# Designing a minibinder against ribosomal protein uL6

This site poses a mixed chemical problem: exposed strand backbone that needs hydrogen-bond partners, nonpolar patches that need covering, and acidic and basic side chains scattered around both. The target was large ribosomal subunit protein uL6 from Flavobacterium johnsoniae, and the starting binder had 69 residues, forming a short strand and two helices.

Target: MSRIGKSPIVIPAGVTVEVKDGIITVKGKKGQLVQEFSDVNVTVEGDQVLVERSSDHKDHRAKHGLFRSLISNMVVGVSEGFTKELELVGVGYRASNQGQKLDLALGYSHNIVLEIAPEVSLETISEKGKNPIVKLTSFDKQLLGQVAAKIRGFRKPEPYKGKGVKFVGEVLRRKAGKSA

Starting binder: GPPEERVIFFPDEDRARRLMRIARRLRRQIAEDGGRDPELVRMFRETLPEYREVLREIMRMEREARLAQ

Here is the predicted structure of the unmutated complex.
């Protein structure tokens, strides 16, 4: 198995990558990210980032995959960004926002207000005849996923009618009601 | 069930911890190097203000969440 493993990470226009003393800094138009790494060799050659294992040891192979994927996500995140959409399935469910404050009506006795870190851009979409959508965008893929999971967790889809908060495109297994 | 609190905040605590670790590491490396590597100094000057800004946002969000309770 090659010490390089996967292909180099291409640095797109407008993204800068600096590596010094086990720290990688990735800057782009959407933001910047700084990350420690260990047990891998990270170098910048021209418009590419190379991630190499220090050895063929099992622990180093695992870290190679981890940091290669993490660095790739940093580059994509600060250049293109990542988007996650949540759909509110249920009669009377509503979503609105004022800046970074998300207000959710999910059928409880009170609304839920979630204020999220400014690194995640928040948009709510309401169209007549369609389920409300919460759209999240960030340069930070891990933070984006955590925020999206938090929102989904406020009311996970129920198995019988599918009511709840789901990821757009998520396929839900629904149970039949009582059988005759 | 529903959350106990009516207002919940979700700050970027992981980024704050990471920036703090990196700033401390850079400060140690600069001290060991005697300040001779200008790239380490530049990285530290960029990292520390970023950490402070993220921390300030976390504190603001916590204060606003408590006032909304």
């Amino acid at each position: 198995m090659s010490r390089i493993g996967k292909s180099p990470i291409v640095i797109p226009a407008g993204v800068t990558v600096e590596v010094k003393d086990g720290i990688i800094t990735v800057k782009g138009k959407k933001g910047q990210l700084v990350q420690e790494f260990s047990d891998v060799n990270v170098t910048v050659e021209g418009d590419q980032v190379l991630v190499e294992r220090s050895s063929d040891h099992k622990d180093h192979r695992a870290k190679h995959g981890l940091f290669r994927s993490l660095i790739s996500n940093m580059v994509v995140g600060v250049s293109e960004g990542f988007t996650k959409e949540l759909e509110l399935v249920g009669v009377g469910y509503r979503a609105s926002n004022q800046g970074q404050k998300l207000d959710l009506a999910l059928g409880y006795s009170h609304n839920i207000v979630l204020e999220i870190a400014p690194e995640v851009s928040l948009e709510t979409i309401s169209e007549k005849g369609k389920n409300p959508i919460v759209k999240l965008t960030s340069f930070d893929k891990q933070l984006l996923g955590q925020v999206a999971a938090k929102i989904r967790g406020f009311r996970k889809p129920e198995p019988y009618k599918g009511k709840g908060v789901k990821f757009v495109g998520e396929v839900l297994r629904r149970k039949a009601g009582k059988s005759a | 069930g529903p959350p106990e609190e009516r207002v919940i905040f979700f700050p970027d605590e992981d980024r704050a911890r990471r920036l703090m670790r990196i700033a401390r590491r850079l400060r140690r490396q600069i001290a060991e190097d005697g300040g001779r590597d200008p790239e380490l100094v530049r990285m530290f000057r960029e990292t520390l203000p970023e950490y402070r800004e993220v921390l300030r946002e976390i504190m603001r969000m916590e204060r606003e969440a408590r006032l909304a309770q």

All structures and effects here came from computation, with nothing measured by experiment. Each candidate was built on, and compared with, the best design so far.

## The binder's strand and second helix

Here's what R6L with L40K did: it lowered predicted affinity. On the strand, L6 kept arginine's contacts with target H110 and V113 and added backbone pairing with N111. On helix 2, K40 gained a salt bridge to target D21. However, binder P3 left target I112 and F154, and that lost packing may have outweighed the gains.

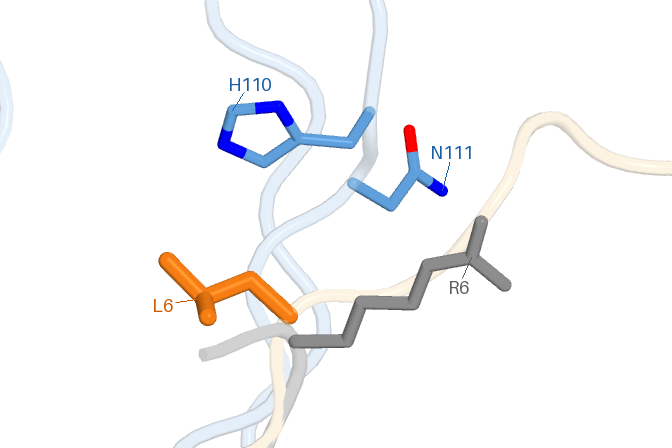
R6L near target H110 and N111, with the old side chain gray, the new one orange and target residues blue. The close-ups each come from a single predicted structure, whose polar contacts are dashed; a bond that most other predictions lack is treated as absent in the text.

Following P2M and M61Y, modelled binding was weaker. P2, in the N-terminal loop, had rested on target Y108, whereas methionine found no steady partner. On helix 2, Y61 kept target E115 but lost I116. Either loss could have mattered.

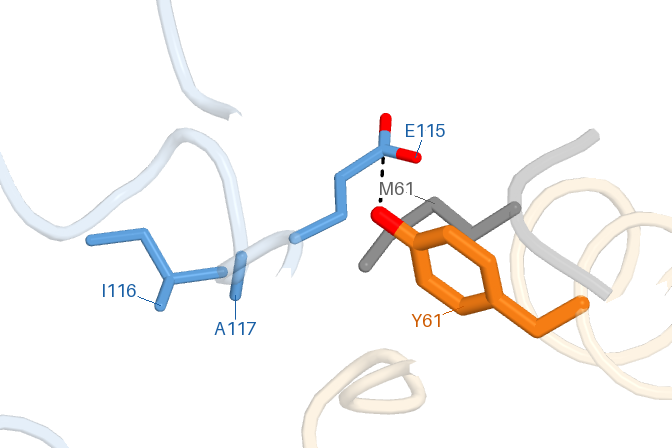
M61Y beside target E115, I116 and A117.

When the starting binder took on M61V and E64A, the result was a predicted loss of binding. Alanine removed a negative charge near target E115 but made no steady contact, and valine, like tyrosine, missed target I116. Methionine's flexible reach may have suited this spot, although neither replacement was tested alone.

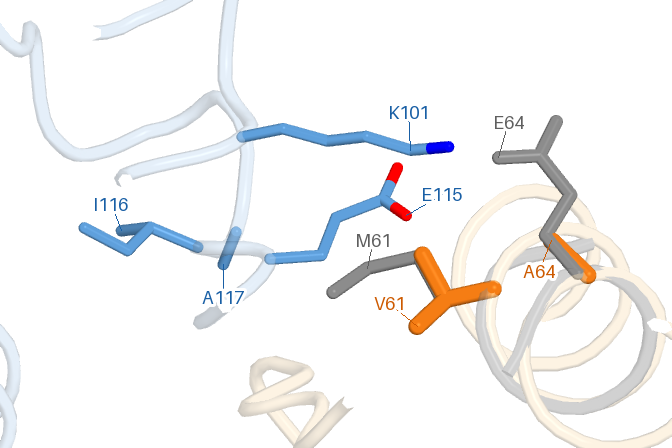
M61V and E64A with target K101, E115, I116 and A117.

## The loop after the strand and the first helix

For I8N, the computed verdict was strongly detrimental. Binder I8 had lain against target L114 and F154 while its backbone paired with V113 and E115. Asparagine held none of this, suggesting that nonpolar packing had helped keep the backbones together.

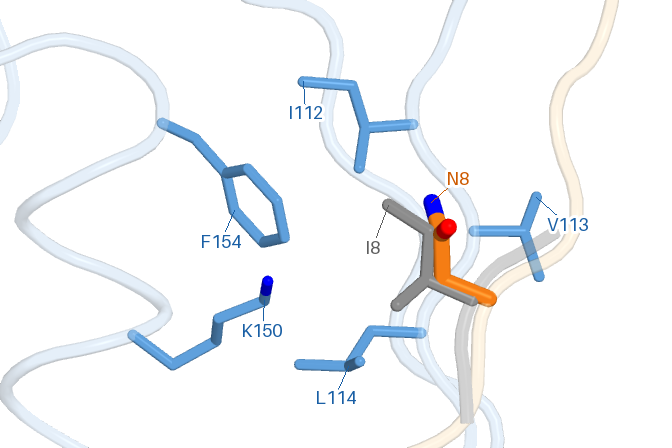
I8N with target I112, V113, L114, K150 and F154.

Here's what D12G with L40H did: it sharply lowered predicted affinity. D12, on helix 1, had touched target L143 near the acidic E119 and D140, while L40 had leaned on target K20. The variant had no reliable pose, so its contacts could not explain the drop.

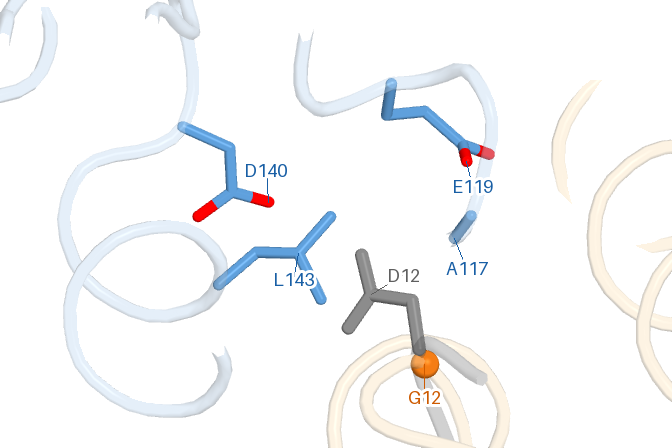
D12G near target A117, E119, D140 and L143.

Following R21K, the binder was expected to bind much more weakly. This helix 1 residue still formed its salt bridge with target E36, so the contacts did not account for the result. Arginine's broader hydrogen-bonding group may have fitted the carboxylate better.

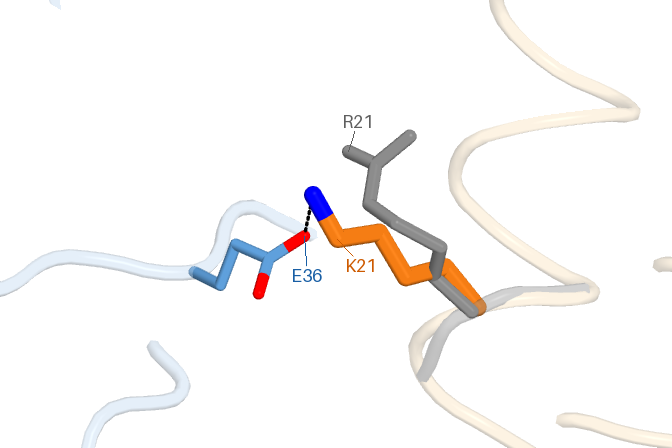
R21K beside target E36.

Taking on E5I and I22V brought a loss of modelled binding. On the strand, I5 gained contact with target V113, but binder V7 lost it. On helix 1, I22 had covered target I23, V34, Q35 and E36, and the shorter valine no longer reached Q35. The mutations' shares could not be separated.

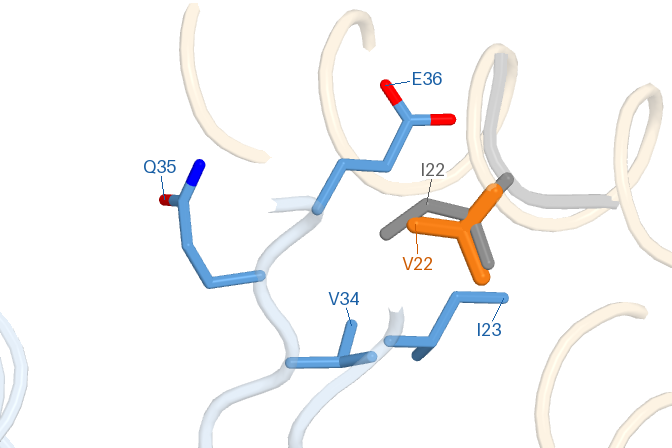
I22V against target I23, V34, Q35 and E36.

The verdict on F10M was a predicted benefit, and it became the best design so far. Methionine preserved this loop residue's backbone bonds to target E115 and A117 and its packing against I116, Q146, V147 and K150. It also reached L114, perhaps because a flexible chain settled into the hollow more easily than a rigid ring.

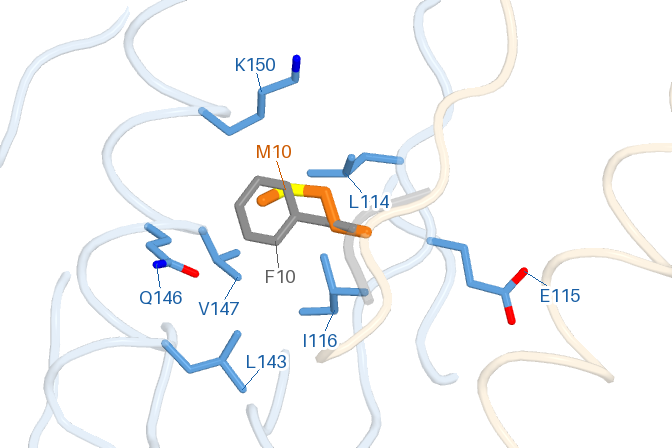
F10M among target L114, E115, I116, L143, Q146, V147 and K150.

## The helical faces and the N terminus

Here's what M43T with E64K did to the F10M design: it greatly reduced computed affinity. On helix 2, M43 had covered target K20 and I23, and E64, though close to target E115, had formed a salt bridge with K101. No dependable pose emerged, leaving shorter reach and charge reversal as possible causes.

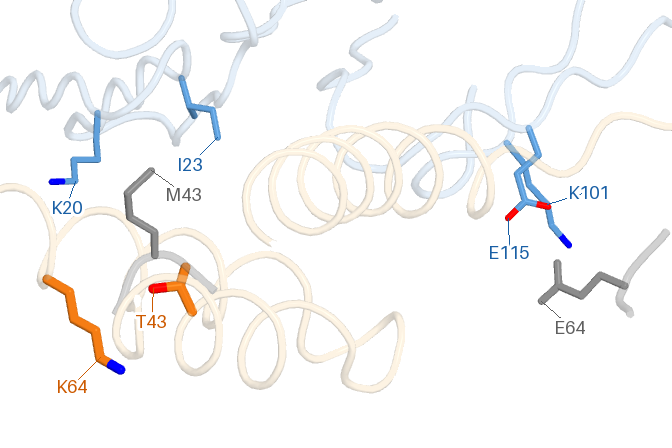
M43T and E64K, laid onto the earlier pose, with target K20, I23, K101 and E115.

Following P2Y and E5L, predicted binding was far weaker. P2 had contacted target Y108, while E5 had only grazed H110. The model could not place this candidate with confidence, so the cause stayed unclear.

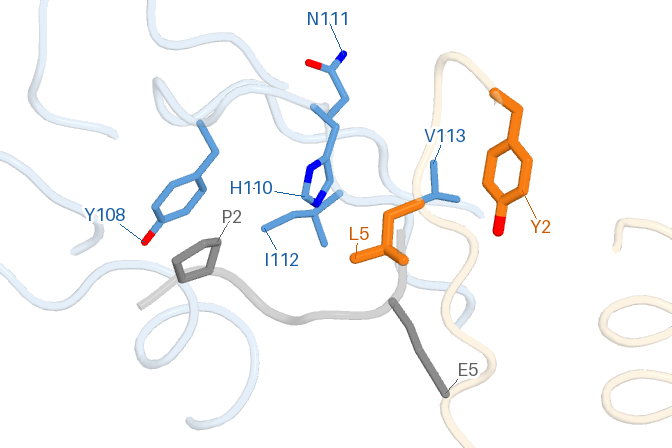
P2Y and E5L, laid onto the earlier pose, with target Y108, H110, N111, I112 and V113.

With M43Y, the result was a large loss of expected binding. Tyrosine kept target I23, reached E18 and hydrogen-bonded to T25, but left K20. Binder R18 also lost its hydrogen bond to the backbone of target V34. The ring plausibly disturbed a fit that had suited slender methionine.

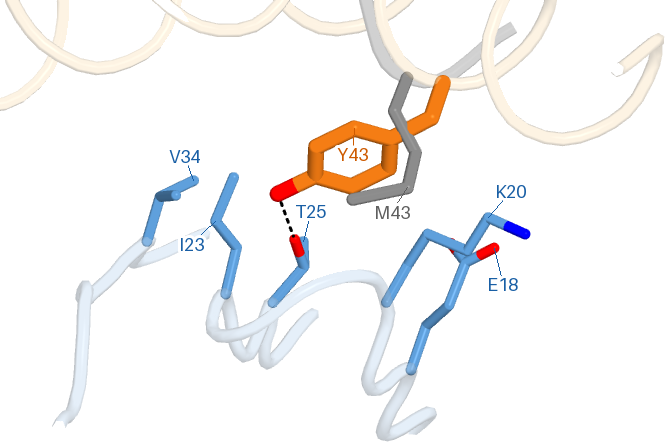
M43Y with target E18, K20, I23, T25 and V34.

The D12N and E57N candidate came out beneficial in the prediction, and both mutations were carried forward. D12 had sat near target E119 and D140, and E57, on helix 2, near target E115. The neutral amides kept their packing on target L143 and P118 respectively, and N12 gained a hydrogen bond to E119. Relief of charge repulsion was a likely reason, though neither mutation was isolated.

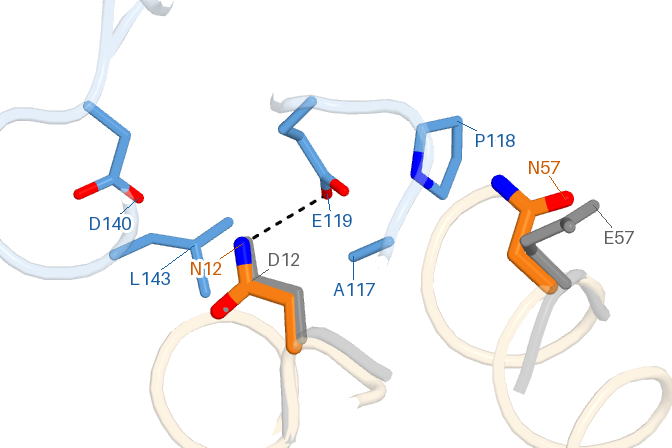
D12N and E57N near target A117, P118, E119, D140 and L143.

## The chain ends, strand pairing and hydrophobic patches

Here's what E5R did: it left predicted affinity about unchanged and was not kept. Glutamate had no steady partner, and arginine merely brushed target H110, N111 and V113. New backbone bonds from binder E4 and R6 to target N111 may have offset lost packing at binder P2, P3 and V7.

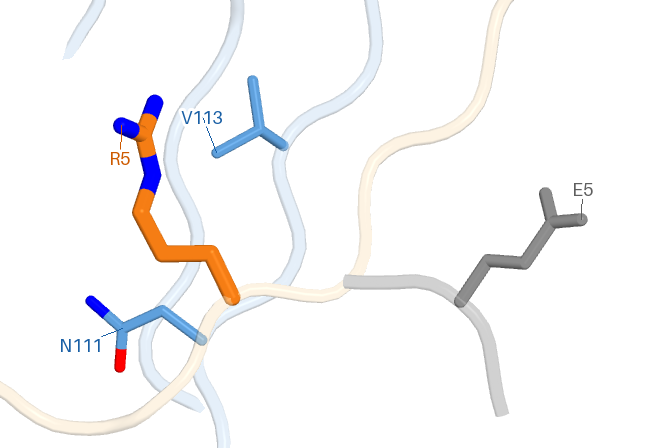
E5R near target N111 and V113, with the old binder laid onto the new pose.

Following A68L, modelled binding was about as strong as before, and the best design so far stood. Neither side chain, at the end of helix 2, made steady contact with the target.

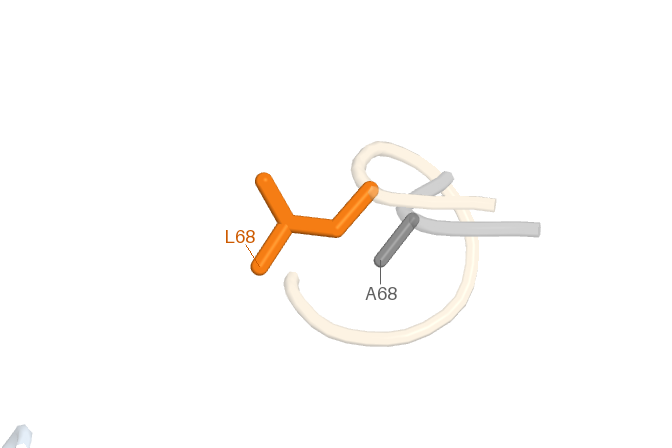
A68L, with no target residue close enough to be drawn.

Adding M10P and I22F produced a steep fall in predicted binding, with no trustworthy pose. M10 had paired with target E115 and A117, and proline lacks the backbone NH for such pairing. Phenylalanine might also have crowded the patch around target I23 and V34. Neither explanation could be confirmed.

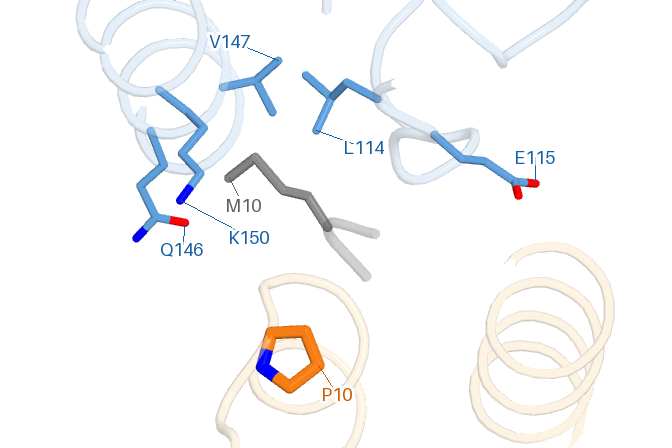
M10P, laid onto the earlier pose, with target L114, E115, Q146, V147 and K150.

For R6I, the computed verdict was beneficial, and it was kept. Arginine had touched target H110 and paired with the V113 backbone. Isoleucine packed against V113 instead, and the pose shifted, with binder P3 now pairing with target N111. A beta-branched, strand-favoring side chain may have supported this alignment. Leucine had been tried here only alongside L40K, so it offered no clean comparison.

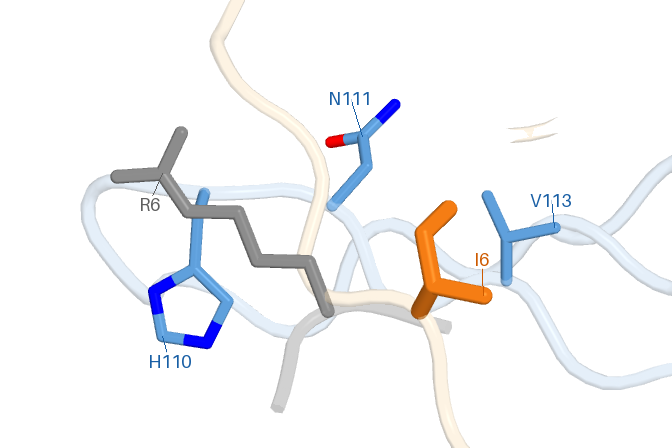
R6I with target H110, N111 and V113.

Here's what I22A did: it lowered predicted affinity, and was dropped. Alanine retained target I23 but lost V34, Q35 and E36. Together with the valine candidate, this suggested that the patch needed isoleucine's reach.

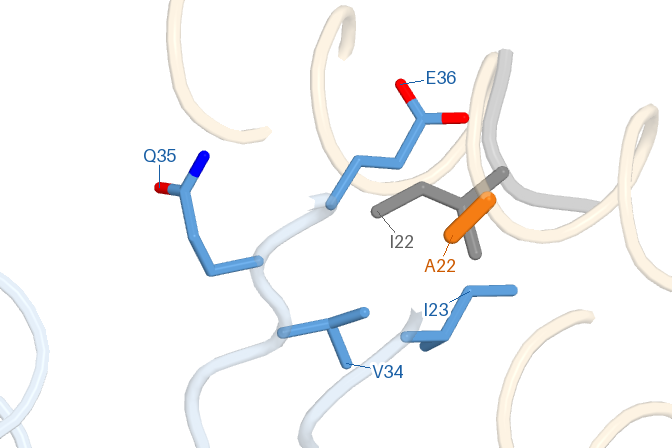
I22A with target I23, V34, Q35 and E36.

## The assembled interface

The best design overall carried R6I, F10M, D12N and E57N. It was predicted to bind far better than the start, with a confidently modelled interface.

Final binder: GPPEEIVIFMPNEDRARRLMRIARRLRRQIAEDGGRDPELVRMFRETLPEYREVLRNIMRMEREARLAQ

Its strand sat in a different register. Binder V7 now covered target L114 and F154, and F9 lay against Q146 and K150. I8 and M10 were no longer among the steady contacts, so their earlier roles belonged to the earlier pose.

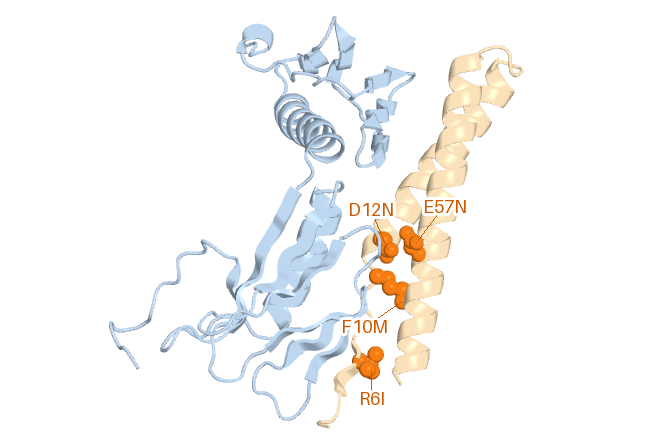
The final complex, with the target pale blue, the binder pale orange and side chains that differ from the start as orange spheres.

## What this target wants from a binder

The predictions favored a strand paired with the target backbone around N111 and V113, with isoleucine at binder position 6 and a nonpolar side chain over target L114 and F154, supplied by I8 or V7 depending on register. In the earlier pose, methionine suited position 10 better than phenylalanine.

On the helices, they favored I22 and M43 around target I23, R21 opposite target E36, and probably M61 beside target E115. Near the acidic stretch around target E119, neutral amides at binder positions 12 and 57 were preferred as a pair.

The changes to avoid, by these predictions, were a polar residue at position 8, a shortened side chain at 22, tyrosine at 43 and lysine at 21. Candidates that replaced P2 or L40, or put proline at 10, also fared worse, though always with a second mutation present.